Scientist: The target is a putative bipartite prolipoprotein diacylglyceryl transferase and phosphatase domain protein from Paracholeplasma, possibly just one domain of it: MIDTVLFDLDGTLVDTNELIIDTVDHVFKTHLKQHQLEREDYIKFIGPTLRESFLNYAKSEAEIDYLIKAYKEKNLELHDHYVKAFEGASLLLSELKKEGYQLAIVSSKMNHMVRRGLAVTNLISFFDVIIGSDDVIKHKPDKEPILKALSFFKEVKKAIYVGDHPNDIMAAKNANIMSCGMNYSLHKEALLKANADFYIDSLIQLKEVLQHV

The starting binder is a nanobody: EVQLVESGGGLVQPGGSLRLSCAASGFTFIFKIMSWVRQAPGKGLEWIGRIDGAGGKKYNPSLESLVTISRDNSKNTLYLQMNSLRAEDTATYYCARELPTLLGGGYSYYMDVWGQGTTVTVSS

Predicted structure:
Amino acid sequence: MIDTVLFDLDGTLVDTNELIIDTVDHVFKTHLKQHQLEREDYIKFIGPTLRESFLNYAKSEAEIDYLIKAYKEKNLELHDHYVKAFEGASLLLSELKKEGYQLAIVSSKMNHMVRRGLAVTNLISFFDVIIGSDDVIKHKPDKEPILKALSFFKEVKKAIYVGDHPNDIMAAKNANIMSCGMNYSLHKEALLKANADFYIDSLIQLKEVLQHV
Amino acid sequence: EVQLVESGGGLVQPGGSLRLSCAASGFTFIFKIMSWVRQAPGKGLEWIGRIDGAGGKKYNPSLESLVTISRDNSKNTLYLQMNSLRAEDTATYYCARELPTLLGGGYSYYMDVWGQGTTVTVSS
Repeated sequence: MIDTVLFDLDGTLVDTNELIIDTVDHVFKTHLKQHQLEREDYIKFIGPTLRESFLNYAKSEAEIDYLIKAYKEKNLELHDHYVKAFEGASLLLSELKKEGYQLAIVSSKMNHMVRRGLAVTNLISFFDVIIGSDDVIKHKPDKEPILKALSFFKEVKKAIYVGDHPNDIMAAKNANIMSCGMNYSLHKEALLKANADFYIDSLIQLKEVLQHV
Repeated sequence: EVQLVESGGGLVQPGGSLRLSCAASGFTFIFKIMSWVRQAPGKGLEWIGRIDGAGGKKYNPSLESLVTISRDNSKNTLYLQMNSLRAEDTATYYCARELPTLLGGGYSYYMDVWGQGTTVTVSS
């Protein structure tokens, strides 16, 4: 019986896809003008850490740091206007909380920005534990972020990680917990190849998965 | 029932080495942060270090050069390797399970389950 549910934030609970895409577009058009990228290239920035994503476009660690800073400044400027919850998020989380599930966020985004996104969408009060990129040394698909979140709960019988990126599925596998992929992912082809335990079309469908496992 | 049982204590000469074990049961070991704490006779508790399920470690800086914490998640066992032992390392050594909590903008740790301890005596 699953008693603990962990969620990715971006692309899973909160629709930040266009925020991320427009922020990356700004950074490339301002600071990396030699690259002519398309939407498909920008979508690859959804899921991994910013450092991982800029690695192929920067010539030095100092340039990566500069690009991350530029991204963060623009992202913050656009953030609250762009960010909204996926349909059914509040209803699902409310029902899971009432039923006594332990709830956590595990995200590749910095903790304070995770909290800001949850606050803007009125979801923050549902989560007992929030793990961002600055809370760990190793990032998804490594198991560390998931195990870090689980360590906060006194007792965990069985857990599931819900995400939209192949890194989410692989992190769950590496942590020996169940995985659920969201079919509305912009990474759907790669997500399917990662072979999650479940795939669902909407957040509310997760309740049926939890009842049958 | 959650249990932690230490073993491997005993008498060792100065400069010697010893490995302590802690057998854990009644919970999912890999999900929990585990730690070692010691208490010298007539003294207070001294934290030695912790290890998380992914193998990340943190040590008491004053002991870091003397000890190595490891875990075998397949055997539900926590280990403490101690080298170059001194008379002041004579203590009862406890295995503990830690829970992180958020206090004042950072993580702090609470030990919710303790073992009975194993005694190490460093003496000629």

Where does it sit?

Colleague: On a patch of helices and loops, mainly target residues K143 to V156, along with D135 and I177. Numbering runs sequentially along each chain, with no antibody scheme. Every structure and effect here is a computer prediction, not a measurement.

Scientist: In the binder's CDR3, P100 rests against target S151 and F152. What does P100L do?

Colleague: The predicted effect is strongly negative. The nanobody cannot be placed reliably, so there are no contacts to explain why. The starting design stays.

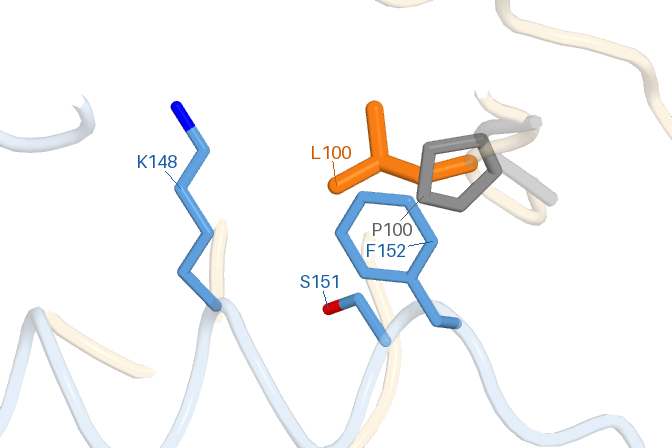
P100L beside target K148, S151 and F152, with the old side chain gray, the new one orange and target residues blue. Each close-up shows one of several predicted models, with close polar atoms joined by dashes; some don't hold up in repeat predictions, and the text doesn't count them.

Scientist: Binder F31, in CDR1, lies among target L147, L150, V156 and I177. How about F31L?

Colleague: That is predicted to impair binding severely, leaving no dependable pose. Leucine is hydrophobic too, but probably fills this nonpolar patch less fully than the aromatic ring.

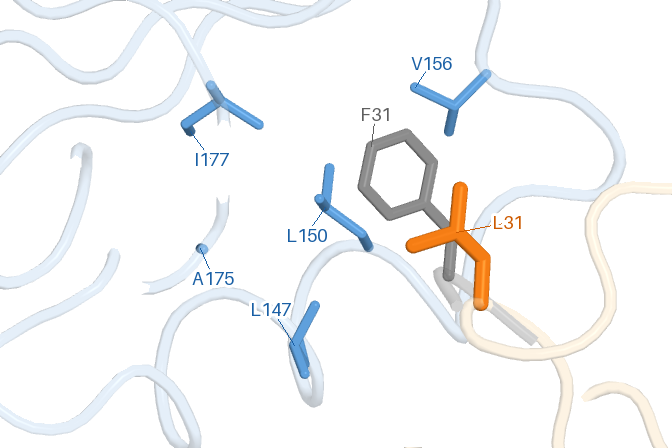
F31L with target L147, L150, V156, A175 and I177.

Scientist: Binder F27, also in CDR1, only grazes target E155. And F27M?

Colleague: The predicted effect is large and negative, and the placement is uncertain. So faint a contact doesn't explain that, though the ring might support CDR1's shape.

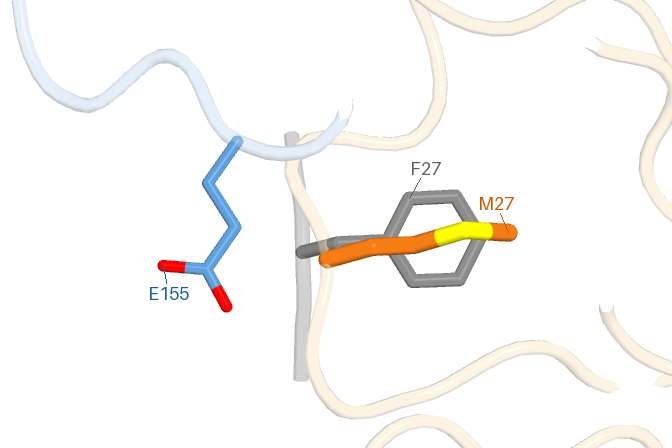
F27M near target E155.

Scientist: What about I30M/K32R/P100L? In CDR1, I30 touches target L147, and K32 hydrogen-bonds to the target backbone at F153 and K154. P100 still meets target S151 and F152.

Colleague: Together they are predicted to impair binding greatly. No trustworthy pose emerges, and the blame can't be divided among the swaps. The start remains the best design so far.

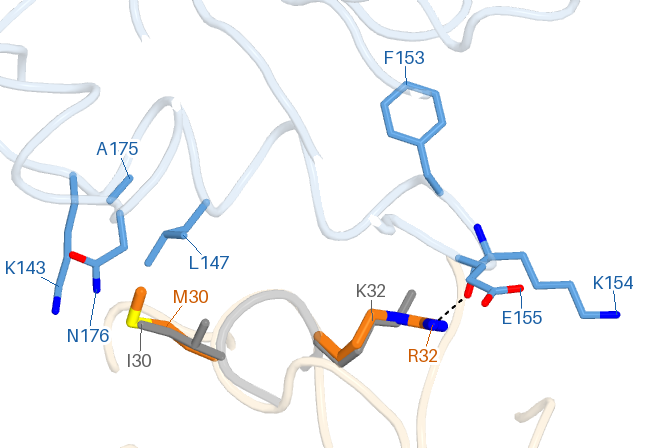
I30M and K32R with target residues including L147, F153, K154 and N176.

Scientist: And I30M/D52E/P100L? I30 and P100 begin with those same contacts, while D52, in CDR2, sits near the similarly charged target E144.

Colleague: The predicted effect is positive, and this becomes the best design so far. M30 reaches target A175 and N176 as well as L147. E52 remains near target E144 but forms a salt bridge with K148. L100 keeps proline's packing partners and makes a backbone-to-backbone hydrogen bond with target S151, while binder L99 gains contact with target F153.

Glutamate reaches farther than aspartate, and leucine has a backbone NH that proline lacks, so both may contribute. Yet P100L alone is unfavorable, so the credit belongs to the combination.

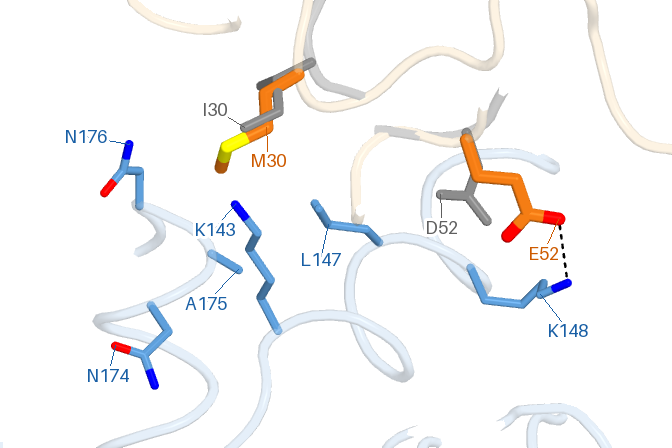
I30M and D52E with target residues including L147, K148, A175 and N176.

Scientist: From there, take M30S/E52D/K57T. M30 and E52 have the contacts you describe, and K57, in CDR2, has no lasting partner on the target.

Colleague: This design is predicted to impair binding sharply, and its position on the target is unresolved. The shorter side chains at 30 and 52 may fall short of their partners, but K57T could matter too.

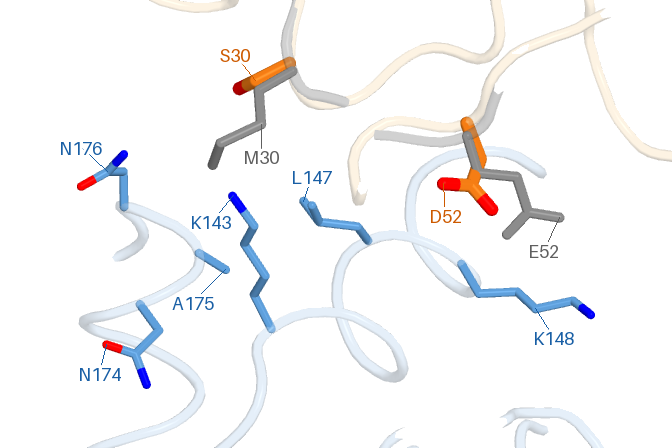
M30S and E52D with target residues including L147, K148, A175 and N176.

Scientist: Binder T28, in CDR1, brushes target V156. What happens with T28V?

Colleague: It is predicted to improve binding and is carried forward. V28 touches target V156 and K157 only lightly, so the contacts explain little. A methyl in place of a hydroxyl may suit the edge of the nonpolar patch.

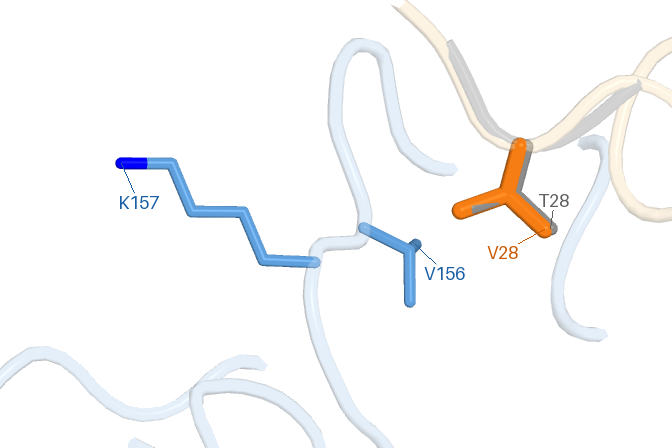
T28V beside target V156 and K157.

Scientist: Binder I33, in the same loop, leans on target S151. What about I33V?

Colleague: Predicted binding is essentially unchanged, and I33 stays. The smaller valine just skims target S151, which suggests that close packing there isn't critical.

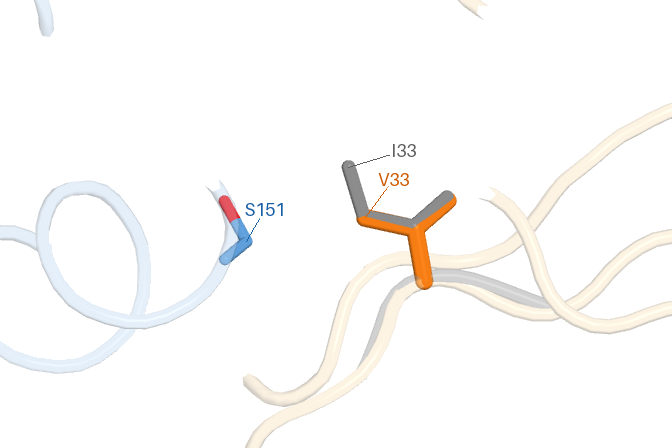
I33V beside target S151.

Scientist: Consider F31M/L100T/T101K. F31 occupies the nonpolar patch, L100 engages target S151 and F152, and its CDR3 neighbor T101 grazes F152.

Colleague: The predicted effect is strongly negative, with no credible arrangement of the complex. Loss of the ring at 31 would fit the F31L result, but either CDR3 swap could also contribute.

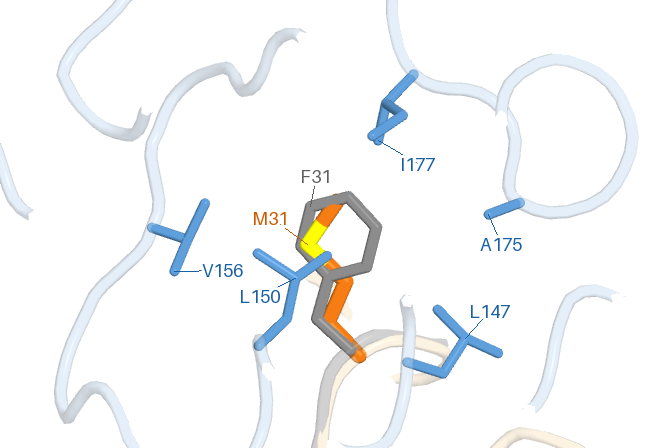
F31M with target L147, L150, V156, A175 and I177.

Scientist: And M30E/K32Q/E52D? M30 lies against target L147, A175 and N176, K32 bonds to the target backbone, and E52 pairs with target K148.

Colleague: These swaps are predicted to impair binding and aren't kept. E30 hydrogen-bonds to target N176 but leaves L147 and A175. Q32 merely brushes target F153 and K154, and D52 has no stable contact. Binder L100 gains target K148, but binder R97 loses its salt bridge with target E155, and binder L99 comes off target F152 and F153. The interface seems to loosen broadly, with no single swap isolated as the cause.

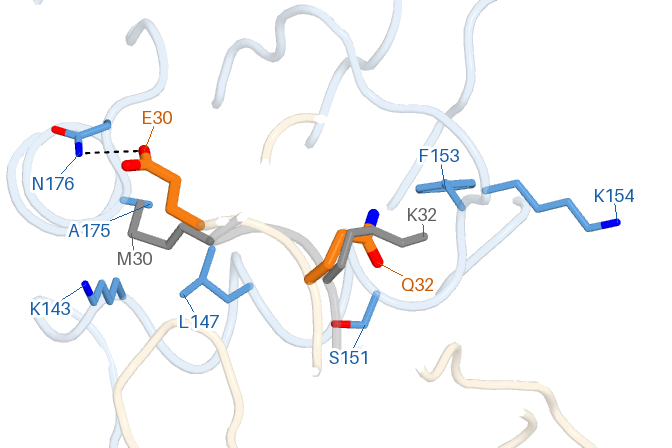
M30E and K32Q with target residues including L147, F153, K154 and N176.

Scientist: What about K32D alone, replacing the lysine that bonds to the backbone of target F153 and K154?

Colleague: A large negative effect is predicted, without a reliable pose. Lysine can donate hydrogen bonds to backbone carbonyls, whereas aspartate is shorter and would probably repel those oxygens.

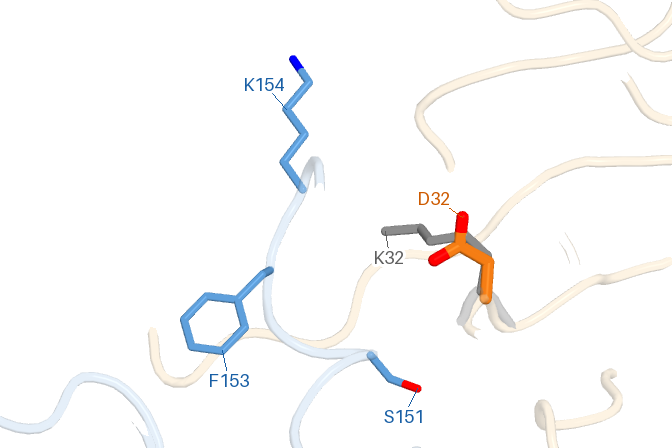
K32D laid onto the earlier design's pose, with target S151, F153 and K154.

Scientist: Binder L102, in CDR3, makes glancing contact with target F152. What does L102R do?

Colleague: It is predicted to improve binding, giving a new best design so far. R102 lies against target F152, forms a salt bridge with D135 and hydrogen-bonds to the backbone of I130. Arginine's long stem and charged tip plausibly suit this mixed surface well enough to outweigh the nearby positive charge of target R115.

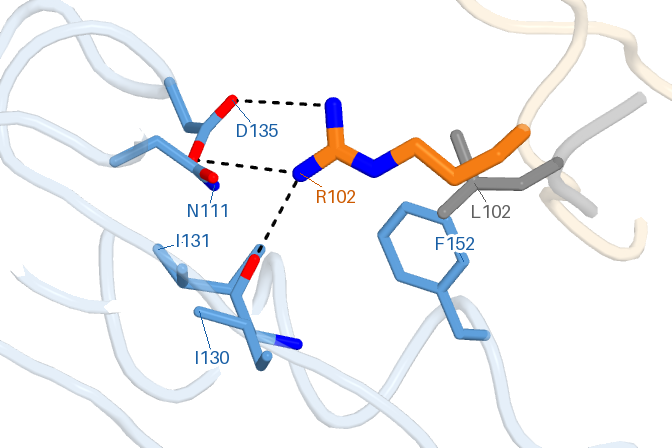
L102R with target N111, I130, I131, D135 and F152.

Scientist: How does M30W/L100W/Y107H fare? M30 now touches target K143, L147, A175 and N176, and L100 meets target S151 and F152. Y107, in CDR3, hydrogen-bonds to target D135 and rests on F152.

Colleague: The predicted effect is heavily negative. W30 bonds to the backbone of target A175 and touches N176, but leaves K143 and L147. W100 retains only target F152, and H107 has no persistent partner. Binder R102 loses its links to target I130 and D135, and binder L99 loses target F152. The bulky tryptophans may displace the loops, though removing the tyrosine could matter as well.

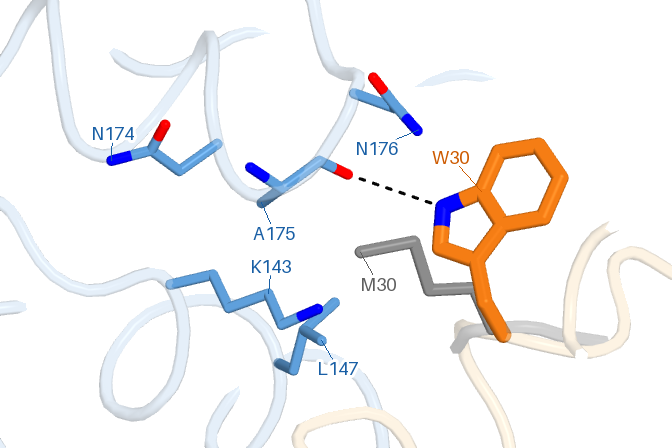
M30W with target K143, L147, N174, A175 and N176.

Scientist: Binder D112, in CDR3, scarcely reaches target K154. And D112S?

Colleague: That is predicted to impair binding, so D112 stays. Serine makes no consistent target contact. The aspartate may attract the target lysine even without a salt bridge.

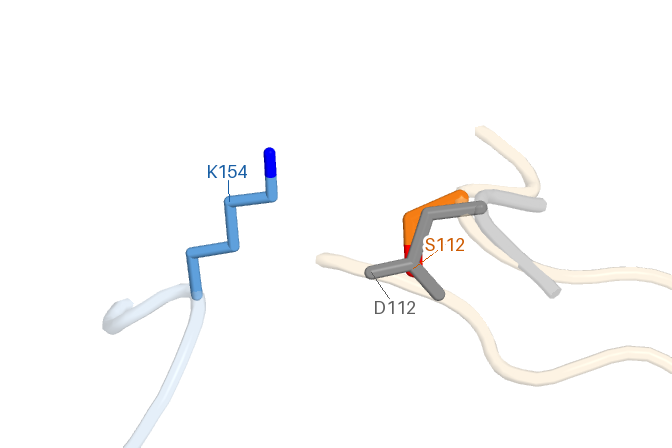
D112S near target K154.

Scientist: What about V28Y/F31Y/L99T? V28 skims target V156 and K157, F31 sits in the nonpolar patch, and L99 lies along target F152, F153 and K154.

Colleague: The combination is predicted to impair binding greatly. Y28 touches target K157 and bonds to its backbone, Y31 keeps phenylalanine's partners, and T99 only grazes target S151 through K154. Burying a hydroxyl at 31 or losing packing at 99 could be costly, but the three swaps can't be separated.

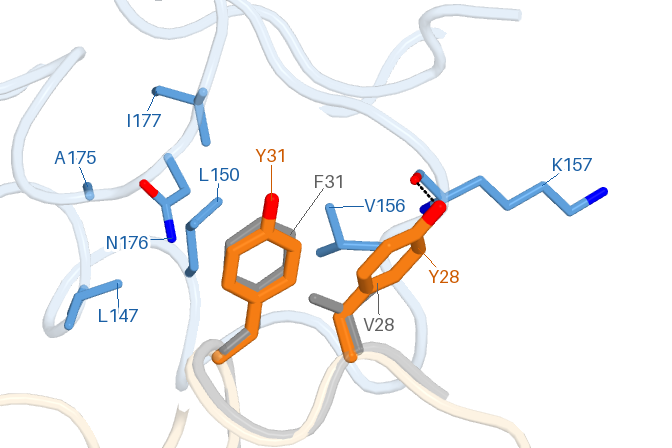
F31Y and V28Y with target residues including L147, L150, V156, K157 and I177.

Scientist: And L99I, at that same leucine along target F152, F153 and K154?

Colleague: The predicted effect is about neutral, so L99 stays. Isoleucine packs only against target K154, which suggests some tolerance for a differently shaped hydrophobic side chain.

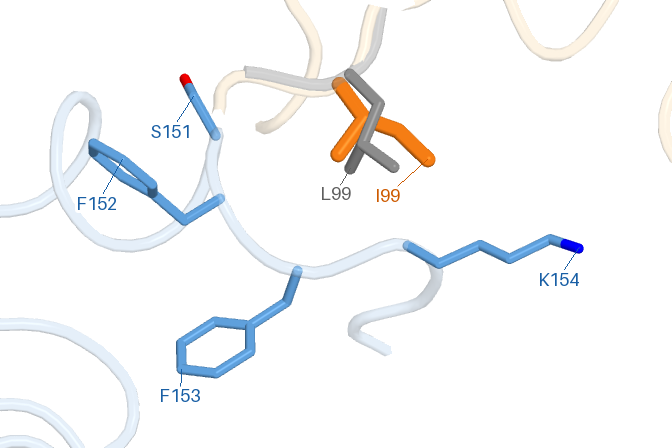
L99I with target S151, F152, F153 and K154.

Scientist: Which design is best overall?

Colleague: The one carrying T28V/I30M/D52E/P100L/L102R. It is predicted to bind far better than the start, with a confidently modelled interface: EVQLVESGGGLVQPGGSLRLSCAASGFVFMFKIMSWVRQAPGKGLEWIGRIEGAGGKKYNPSLESLVTISRDNSKNTLYLQMNSLRAEDTATYYCARELLTRLGGGYSYYMDVWGQGTTVTVSS

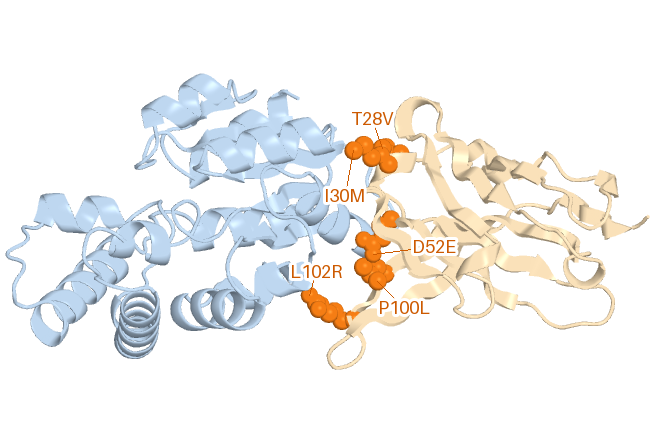
The final complex, with the target pale blue, the binder pale orange and side chains that differ from the start as orange spheres.

Scientist: So what does this target want from a binder?

Colleague: In CDR1, the predictions favor phenylalanine at 31 against target L147, L150, V156 and I177, and lysine at 32 for the target backbone at F153 and K154. They favor M30, E52 and L100 as a set, offering flexible packing, an acid that reaches target K148 and a backbone hydrogen bond to target S151. Valine is preferred to threonine at 28, and arginine at 102 suits target D135, I130 and F152. Binder R97 and Y107 add polar links to target E155 and D135, though neither is tested alone.

Conservative hydrophobic swaps appear tolerated at binder positions 33 and 99. The predictions argue against leucine at 31, an acid at 32, and the combinations that shorten 52 while making 30 polar or that put tryptophan at 30 and 100. They also favor keeping binder F27 and D112, however little those residues touch the target.